Target, the alpha-ketoglutarate-dependent dioxygenase AlkB: MSNFFSCVNRYSQRDPVTNEPWQPIPISFVQLATSAASTAGFDHFIPDACLINRYAVGAAMALHQDKDETDFTQPIVSFSLGLPTTFDFGGVTRDAPKVAIYIEHGDVLVWGGQSRLNYHGVRRVKSGVHPLLGPYRYNLTFRHSQP

Starting antibody Fv, with heavy (HC) and light (LC) chains each numbered sequentially: VH: QVQLVQSGAEVKKPGSSVKVSCKASGGTYNNLIISWVRQAPGQGLEWMGWIRISSGATNYAQKFQGRVIITADESSNTAYMELNSLKSEDTAVYYCAKNMNLNGGPGIVKVLFVLDIWGQGTMVTVSS VL: DIVLTQTPLSLPVSLGDQASISCRSSQSLLQLLFRLYIHWYLQKPGQSPKLLIYKTSNRYSGVPDRFSGSGSGTDFTLKISRVEAEDLGVYFCSQSSNIDPITFGAGTKLELK

In silico complex, binder last:
């Protein structure tokens, strides 16, 4: 299953394409996300949305902000699976200095607080085949989307 | 470099409690997490729980849930481990250890849980 | 619950020998979601444990290059290319996932023949 909670441009109680209720996040995933957040200093994370992105070889994601939520005291928790890539993490403006972070299968990134609205992106996935997931990278991004 | 200094050895009777301290010094701390690990004589290592100093948030090993209380004093960068209802099987060296920070960069954390700096250990002997 | 099994429990050596210590985890189910990381510690007699290797293969600061770690899945290995007297003691593997409590192997005592 590639998407547990997926929104086209905004959060809603129902999938805007199918008009069916979103599948709930498995409890084991909620536990993984809340524990990762707590380890990073966010003891009260309430993950209620999980966006799954699949990247084929050569796929990327341009710099953007995760700004469609209402409670910016809640962090972002990002799980990386499959092929590795480089994650660019900048600041609250598009032209702020960026750091490059190598991310591979099993890595977890957490950001929040003053950095919650920082621009970030994913560089092109280079050629390869992951032994479990094939020629793909997956990202599971946990957020708190409800007011 | 960060150092962890623990309180001195203790001799206790069964049924009593012990409280061991662990003071971090010699460094700059961001998101300091302290674990407690014990080692009975001639035995291996057993993780008991952790605390984040800044918030007091804790996580306990199931074996110790209800018997161990881990607390902290942020102003002194000191963690405390209190073990209640002591039994002879609790005789051990009690270590504190710091989680290694593998920061991803400013404002972002790459999560890893590994113990890089250890205190000197505190022998707690429980005997009648 | 992840159980770590170390072999051997005792490893007698002569100085200058190569040494190899195995750590096997009871589960590999977490590989799909996140990588199982094995860390290695050395506890010399009368001392607290010290970190040697983290994330399977990364040497901690100050650790000589005669130490190397490898492995994947459920099977992990610590190697010492030429044992020195300062390497004697008990080696522990440990696991951490992104969220699980730390568990340790039972230890492998590296000792002179």
């Amino acid at each position: 299953m590639s998407n547990f909670f997926s929104c086209v441009n905004r959060y809603s109680q129902r999938d805007p394409v199918t008009n069916e209720p979103w599948q709930p996040i498995p409890i084991s995933f909620v536990q993984l996300a809340t524990s990762a957040a707590s380890t990073a200093g966010f003891d009260h994370f309430i993950p209620d949305a999980c966006l799954i992105n699949r990247y084929a070889v050569g796929a990327a994601m341009a710099l953007h902000q995760d700004k469609d939520e209402t409670d910016f005291t809640q962090p972002i928790v990002s799980f990386s699976l499959g092929l590795p890539t480089t994650f660019d993490f900048g600041g609250v403006t598009r032209d702020a200095p960026k750091v490059a972070i190598y991310i591979e299968h099993g890595d977890v990134l957490v950001w929040g607080g003053q950095s919650r609205l920082n621009y970030h992106g994913v560089r092109r996935v280079k050629s390869g085949v992951h032994p479990l997931l094939g020629p793909y990278r997956y990202n599971l991004t946990f957020r708190h989307s409800q007011p | 470099q960060v150092q962890l200094v623990q309180s001195g050895a203790e001799v206790k009777k069964p049924g009593s409690s012990v409280k061991v301290s662990c003071k971090a010094s010699g460094g700059t701390y961001n998101n300091l997490i302290i674990s407690w690990v014990r080692q009975a004589p001639g035995q291996g290592l057993e993780w008991m729980g952790w605390i984040r100093i800044s918030s007091g948030a804790t996580n306990y090993a199931q074996k110790f849930q209800g018997r161990v209380i881990i607390t902290a004093d942020e102003s002194s960068n000191t963690a405390y481990m209190e073990l209640n209802s002591l039994k002879s099987e609790d005789t051990a060296v009690y270590y504190c250890a710091k989680n290694m920070n593998l920061n991803g960069g400013p404002g972002i954390v790459k999560v890893l849980f590994v113990l890089d700096i250890w205190g000197q250990g505190t022998m707690v002997t429980v005997s009648s | 619950d992840i159980v770590l099994t170390q072999t051997p429990l005792s490893l007698p050596v002569s100085l200058g020998d190569q040494a190899s210590i195995s750590c096997r985890s009871s589960q590999s189910l977490l590989q799909l979601l996140f990588r199982l990381y094995i860390h290695w510690y050395l506890q010399k007699p009368g001392q607290s444990p010290k970190l040697l290797i983290y994330k399977t293969s990364n040497r901690y600061s100050g650790v000589p290059d005669r130490f190397s770690g490898s492995g994947s899945g459920t099977d992990f290995t610590l190697k010492i290319s030429r044992v020195e007297a300062e390497d004697l003691g008990v080696y522990f593997c440990s696991q951490s996932s992104n969220i699980d409590p730390i568990t340790f192997g039972a230890g492998t005592k590296l000792e002179l023949k």

All structures and binding effects here are computed rather than measured, and may be mistaken.

## Variant 1

The changes are HC R52F, HC P106S and LC Y37N. HC Arg52 forms a salt bridge with target Asp43, hydrogen-bonds to the Ser38 backbone and rests on Gly41. HC Pro106 grazes the target, and LC Tyr37 hydrogen-bonds to target Asp107.

Edited this way, the binder is predicted to bind far less strongly, so the starting design remains the reference. HC Phe52 lies against target Ala40 and Gly41, but the polar contacts of both HC Arg52 and LC Tyr37 disappear, along with hydrogen bonds from HC Asn31 and Ser55. The arginine may organize the polar network around it.

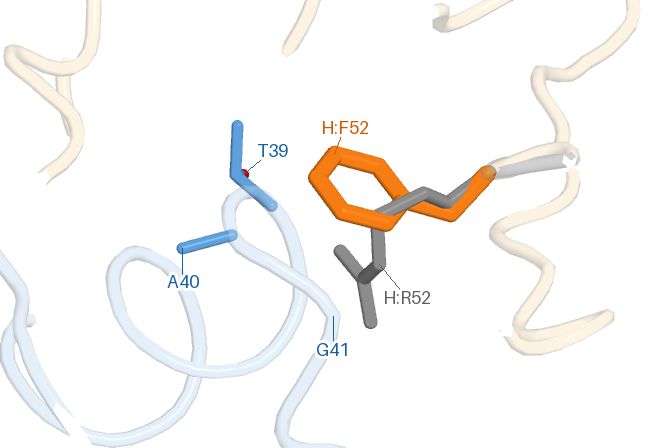
HC R52F near target Thr39, Ala40 and Gly41, with the old side chain in gray overlaid on the new pose, the new one in orange and target residues in blue. In every panel, a dashed line is a polar contact in that particular model; the text counts only contacts that most of the models share.

## Variant 2

Next come HC G104T, HC P106R and LC R35I. Both old HC residues only skim the target, while LC Arg35 pairs with target Glu104.

The modelled complex is about as tight as the reference, which stays. HC Thr104 reaches target Ile101, and HC Arg106 spreads over target Phe89, Gly90, Pro97 and Val99. These gains may offset the lost salt bridge, or none of these contacts may matter much.

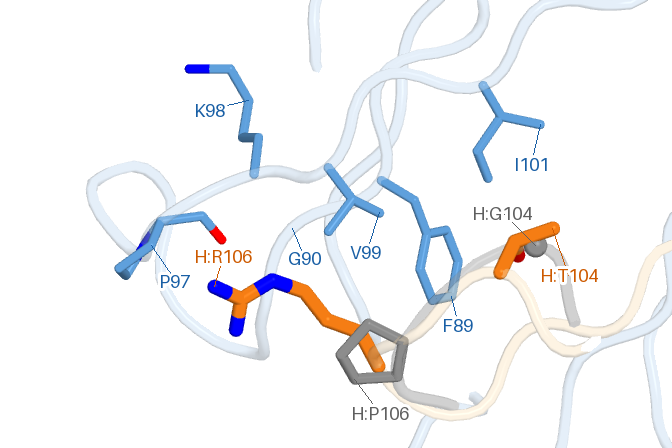
HC P106R and G104T with target Phe89, Pro97, Val99 and Ile101.

## Variant 3

This variant carries HC G107P, LC L32V and LC L33I. The backbones of HC Gly107 and LC Leu32 hydrogen-bond to target Ser115 and His105, respectively. LC Leu33 sits among target Phe29, Leu32, Phe79 and Leu81.

The predicted effect is that binding gets neither stronger nor weaker, and nothing is kept. HC Pro107 retains its bond and adds target Phe89. LC Val32 loses its bond and LC Ile33 holds only target Phe29, suggesting some tolerance in this LC loop.

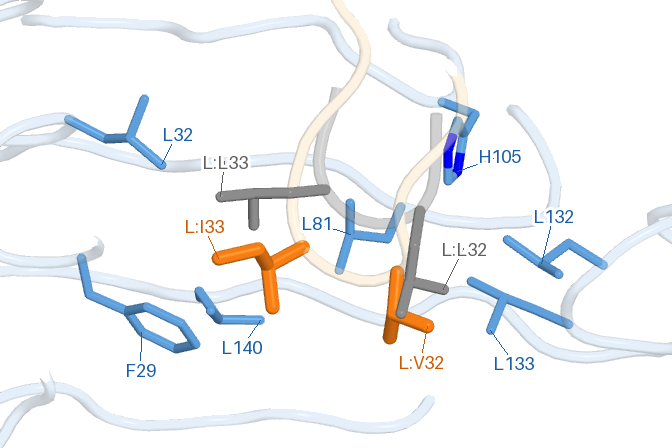
LC L33I and L32V with target Phe29, Leu32, Leu81 and His105.

## Variant 4

Today's changes are HC G104T, I108V and V109S. HC Gly104 makes little contact, while HC Ile108 nestles among target Phe87, Phe89, Ile101, Leu109 and Trp111. HC Val109 touches target Ala40 and pairs backbones with Val110.

Predicted call: little change in binding, so the reference stands. HC Thr104 gains target Ile101, HC Val108 loses only target Phe87, and HC Ser109 keeps just the backbone pairing. That pairing probably matters more than the side chain at HC 109.

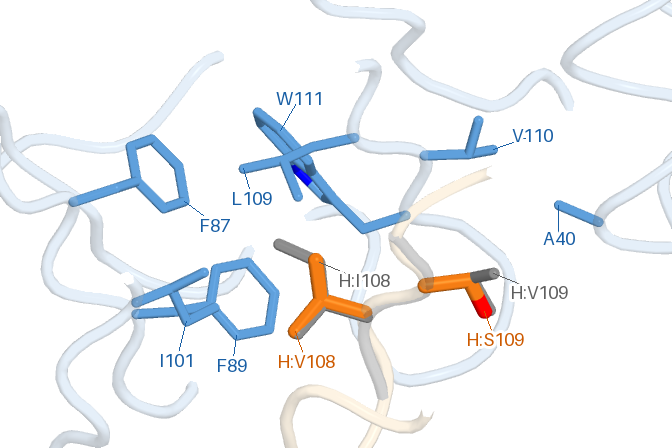
HC I108V and V109S with target Ala40, Phe87, Phe89, Val110 and Trp111.

## Variant 5

HC N31D, R52Y and G104N come together. HC Asn31 hydrogen-bonds to the target Thr39 backbone, HC Arg52 bridges to target Asp43, and HC Gly104 skims target Val99 and Ile101.

With these changes, the binder is expected to bind much less strongly, and they are dropped. HC Tyr52 only brushes target Ala40, and the other new residues find no steady partner. Removing a positive charge and adding a negative one plausibly suits the region around target Asp43 poorly.

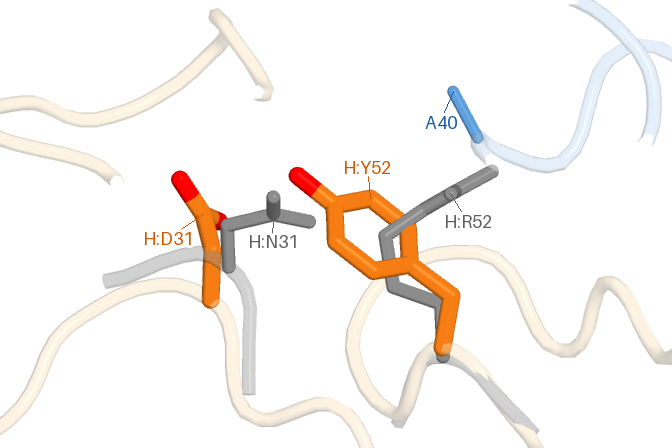
HC R52Y and N31D near target Ala40, with the old binder overlaid on the new pose.

## Variant 6

The changes are HC A57T, G104P and V109A. HC Ala57 rests against target Asp43, HC Gly104 makes marginal contact, and HC Val109 meets target Ala40 and Val110.

The complex is predicted to be tighter than the reference, and this variant takes its place. HC Thr57 adds a hydrogen bond to target Asp43, HC Pro104 lies on target Ile101, and HC Ala109 preserves the backbone pairing. The new hydroxyl and a stiffer CDR-H3 loop could both help, though neither is tested alone.

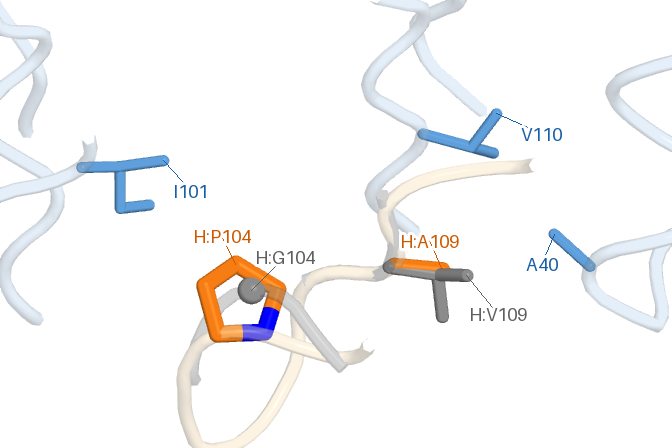
HC V109A and G104P with target Ala40, Ile101 and Val110.

## Variant 7

This variant combines HC P104V and G107D with LC L30Y and L32I. HC Pro104 touches target Ile101, and HC Gly107 bonds to target Ser115. The two LC leucines cover target His105, His130, Leu132 and Leu133.

The expected effect on binding is about nil, and the reference is unchanged. HC Val104 keeps its contact, and HC Asp107 bonds to the backbone of target Gly112 and Gln114. Both LC positions loosen, perhaps cancelling any gain.

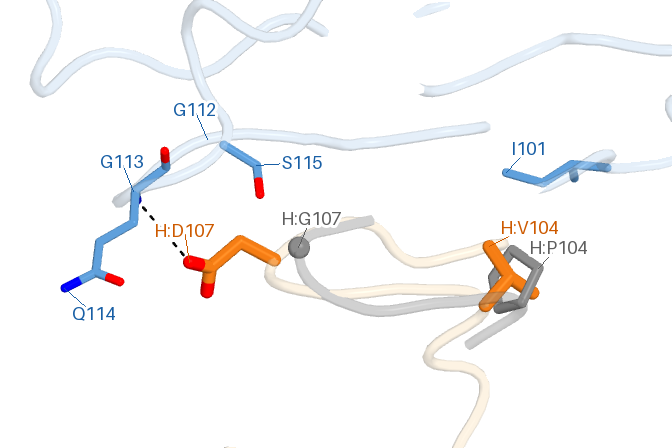
HC G107D and P104V with target Ile101, Gly112, Gln114 and Ser115.

## Variant 8

Up today are HC R52Y, S55G and V111I, plus LC Y37F. HC Arg52 and Ser55 both engage target Asp43. HC Val111 contacts target Ala36, Thr39 and Val108, and LC Tyr37 bonds to target Asp107.

Predicted call: reduced binding, so none is kept. HC Ile111 additionally reaches target Ala40 and Val110, but the other three positions give up their polar bonds. The extra packing apparently cannot cover those losses, with the arginine's salt bridge the leading suspect.

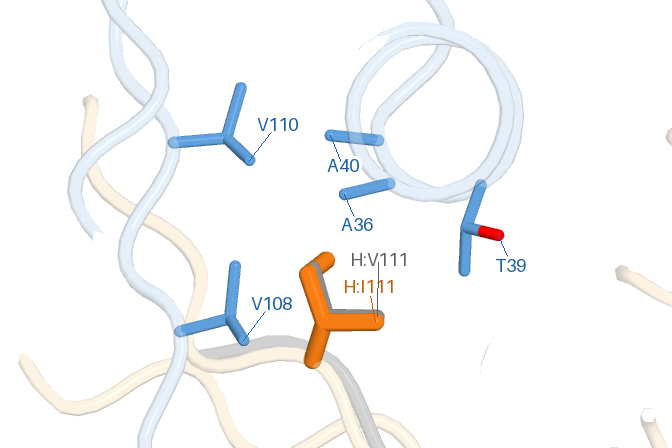
HC V111I with target Ala36, Thr39, Ala40, Val108 and Val110.

## Variant 9

HC K110M, V111F and F113G all fall in CDR-H3. HC Lys110 bridges to target Asp107, bonds to the Tyr102 backbone and lies along Leu109. HC Val111 pairs backbones with target Val108, and HC Phe113 touches target Thr39.

So edited, the binder is predicted to hold the target less strongly, and the reference stays. HC Met110 keeps only nonpolar contacts, and HC Gly113 has no steady partner. HC Phe111 loses target Ala36 and the Val108 pairing, suggesting that the ring is too bulky here.

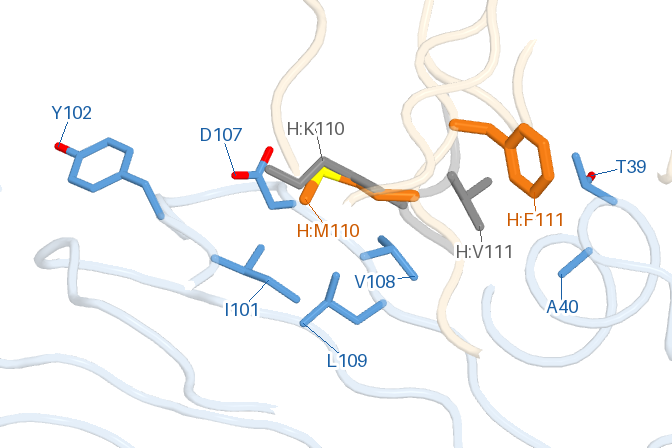
HC K110M and V111F with target Thr39, Tyr102, Asp107, Val108 and Leu109.

## Variant 10

The changes are HC I33V and A109S with LC L30D and R35K. HC Ile33 touches target Thr39, and HC Ala109 pairs with target Val110. LC Leu30 covers target His105, His130 and Leu132, while LC Arg35 bridges to target Glu104.

The computed complex is less tight than the reference and is set aside. HC Ser109 keeps the pairing, but HC Val33 loses contact, LC Asp30 retains only target Leu132, and LC Lys35 forms no salt bridge. Since changes at HC 109 and LC 35 were tolerated earlier, lost packing seems the likelier cause.

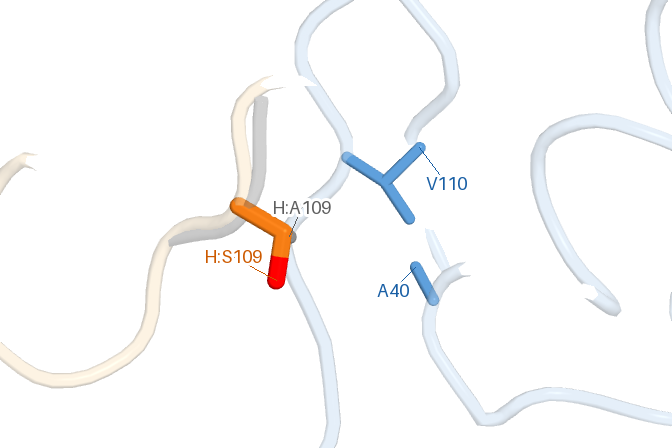
HC A109S with target Ala40 and Val110.

## Variant 11

HC S55G joins LC L36V, Y60F and D100P. HC Ser55 hydrogen-bonds to target Asp43, and none of the three LC residues steadily touches the target.

The predicted effect is stronger binding, and this becomes the reference. The new residues make almost no contact. LC Asn98 gains target Val108, while LC Tyr37 loses its bond to target Asp107. The contacts do not explain the gain, though an effect on loop shape is possible.

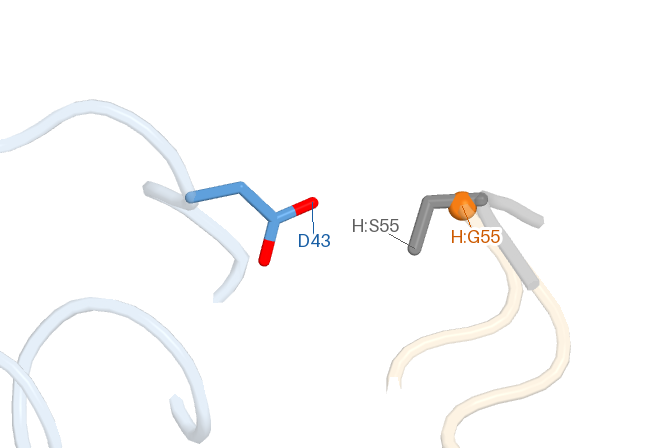
HC S55G beside target Asp43.

## Variant 12

Today brings HC N31S, R52K and P104D, with LC F34I. HC Asn31 bonds to the backbone of target Thr39 and Ala40, and HC Arg52 engages target Ser38, Gly41 and Asp43. HC Pro104 lies on target Ile101, and LC Phe34 grazes target His105 and Gly106.

Predicted call: greatly reduced binding, leaving the reference in place. LC Ile34 reaches target Leu32 and HC Lys52 keeps the salt bridge, but the bonds to the target backbone at 38–40 vanish and HC Asp104 makes little contact. Positive charge alone may be insufficient at HC 52.

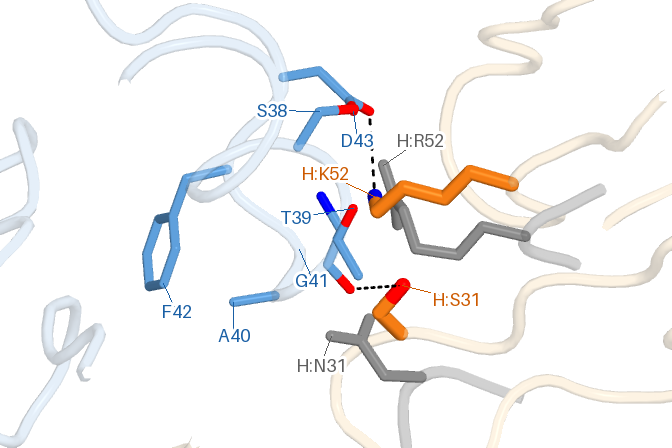
HC R52K and N31S with target Ser38 through Asp43.

## Variant 13

This variant has HC A109P, LC L32P and LC K55R. HC Ala109 pairs with target Val110, LC Leu32 bonds to target His105 and touches Leu133, and LC Lys55 bridges to target Glu104.

With these changes, the binder is expected to bind far less strongly, so they are discarded. HC Pro109 keeps a backbone bond and LC Arg55 adds a bridge to target Asp107. However, LC Pro32 loses its bond and HC Val111 leaves target Ala36. Either proline might strain its loop, but the contacts hardly account for so large a drop.

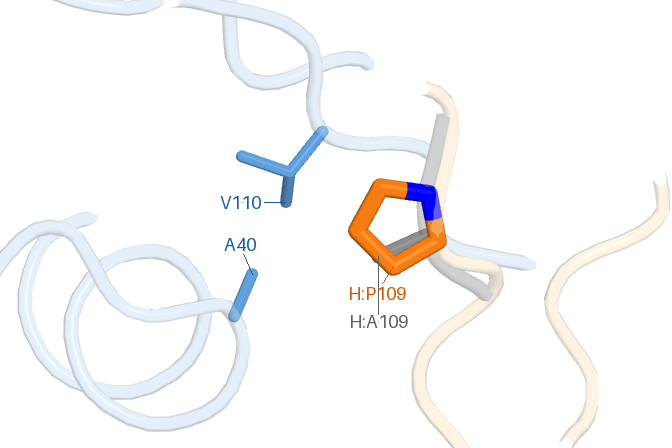
HC A109P with target Ala40 and Val110.

## Variant 14

The changes are HC V111T and F113M with LC Q31Y and I99M. HC Val111 contacts target Ala36, Thr39 and Val108, sharing Thr39 with HC Phe113. The LC Gln31 backbone bonds to target His105, and LC Ile99 touches target Leu32.

The modelled complex is about as tight as the reference, which is retained. Some HC packing goes, but the backbone bonds and the target Leu32 contact survive. Threonine probably fits HC 111 because its shape resembles valine's.

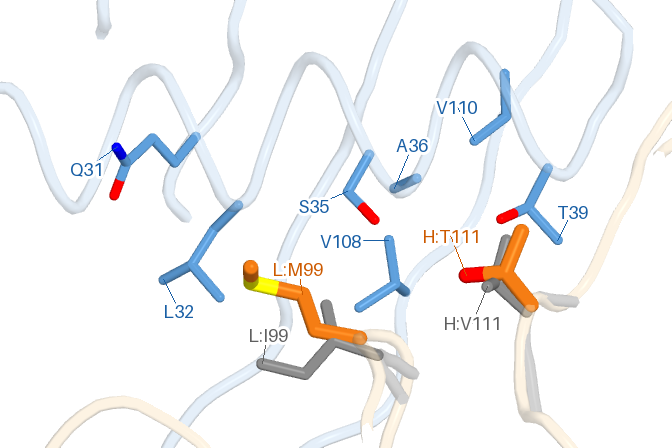
HC V111T and LC I99M with target Leu32, Ala36, Thr39 and Val108.

## Variant 15

HC R52K, G107Y and F113L accompany LC L30F. HC Arg52 engages target Ser38, Gly41 and Asp43, HC Gly107 bonds to target Ser115, and HC Phe113 touches target Thr39. LC Leu30 covers target His105 and His130 through Leu132.

The predicted effect is weaker binding, and nothing carries forward. HC Tyr107 keeps its backbone bond, while HC Leu113 and LC Phe30 pack less. HC Lys52 retains only the salt bridge, again suggesting that arginine's branched head group does more than supply charge.

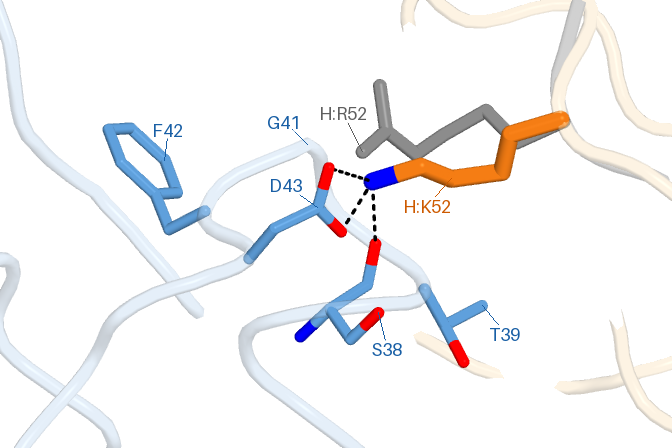
HC R52K with target Ser38, Gly41 and Asp43.

## Variant 16

Today's set is HC G55S, HC K110L and LC N98P. HC Gly55 skims target Asp43, HC Lys110 engages target Tyr102, Asp107 and Leu109, and LC Asn98 touches target Val108.

Predicted call: essentially unchanged binding, so the reference holds. HC Ser55 does not recover its hydrogen bond. HC Leu110 lies on target Asp107 and Leu109 without polar bonds, and LC Pro98 adds target Leu32 and Phe79. The lysine's charge appears dispensable, or else is compensated.

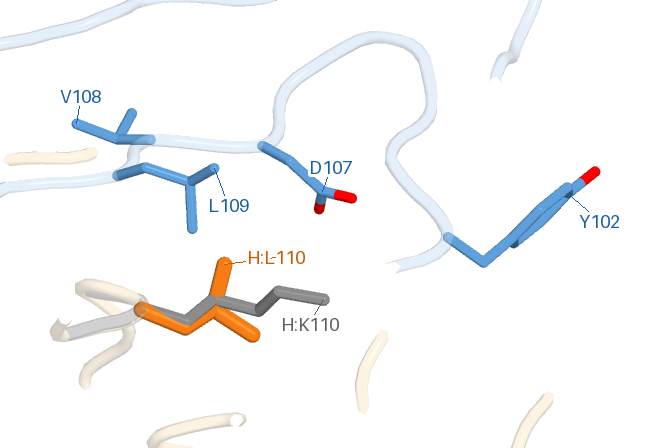
HC K110L with target Tyr102, Asp107, Val108 and Leu109.

## Variant 17

HC K110L and LC N98P return, now with HC I53L. HC Ile53 has no steady target contact, and HC Lys110 and LC Asn98 start with the partners just described.

Edited this way, the binder is predicted to bind about as strongly, and the reference stays. HC Leu53 remains off the target, HC Leu110 packs as before, and LC Pro98 touches only target Val108. Nonpolar contact may therefore suffice at HC 110, at least alongside LC Pro98.

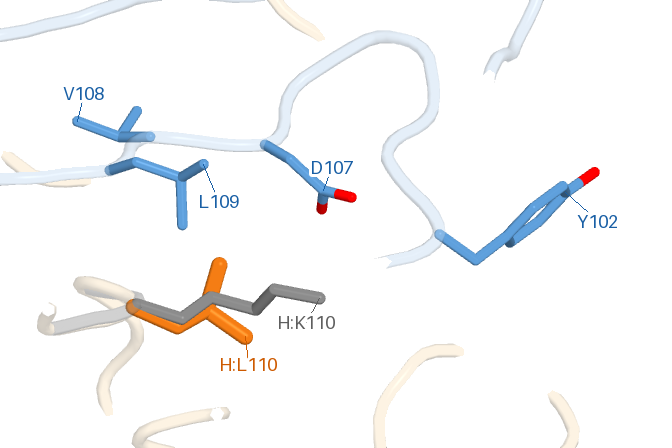
HC K110L beside target Tyr102 and Asp107 through Leu109.

## Final design

The best design is variant 11, predicted to bind far more strongly than the start. It carries HC S55G, A57T, G104P and V109A, and LC L36V, Y60F and D100P.

Final sequence: VH: QVQLVQSGAEVKKPGSSVKVSCKASGGTYNNLIISWVRQAPGQGLEWMGWIRISGGTTNYAQKFQGRVIITADESSNTAYMELNSLKSEDTAVYYCAKNMNLNPGPGIAKVLFVLDIWGQGTMVTVSS VL: DIVLTQTPLSLPVSLGDQASISCRSSQSLLQLLFRVYIHWYLQKPGQSPKLLIYKTSNRFSGVPDRFSGSGSGTDFTLKISRVEAEDLGVYFCSQSSNIPPITFGAGTKLELK

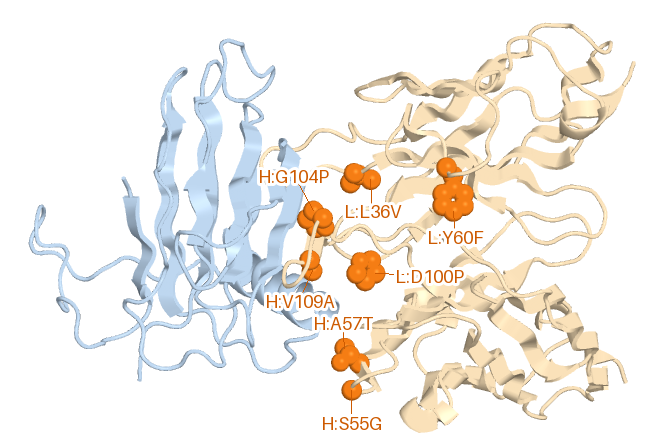
The whole final complex, with the target in pale blue, the binder in pale orange and side chains that differ from the start as orange spheres.

## What the target wants

Every variant combines several changes, so preferences at single positions are inferences.

Around target Ser38 to Asp43, the predictions favor hydrogen-bond donors: HC Asn31, HC Thr57 and especially HC Arg52, which reaches both backbone and carboxylate. Every variant replacing that arginine, even with lysine, is predicted to bind more weakly.

Along target Val108 to Trp111, they favor backbone pairing through HC 109 and 111. Alanine, serine or valine suits HC 109, and compact valine or threonine suits HC 111. The neighboring hydrophobic patch takes isoleucine or valine at HC 108, with proline or valine at HC 104 covering target Ile101. HC 110 accepts lysine or leucine against target Leu109.

On the LC side, they favor leucine at LC 30 against target His105 and Leu132. LC Arg35 and Lys55 complement target Glu104, although the LC Arg35 salt bridge seems replaceable.

The predictions argue against aromatic rings at HC 52 or 111 and, less certainly, against aspartate at HC 31, HC 104 or LC 30, and proline at HC 109 or LC 32.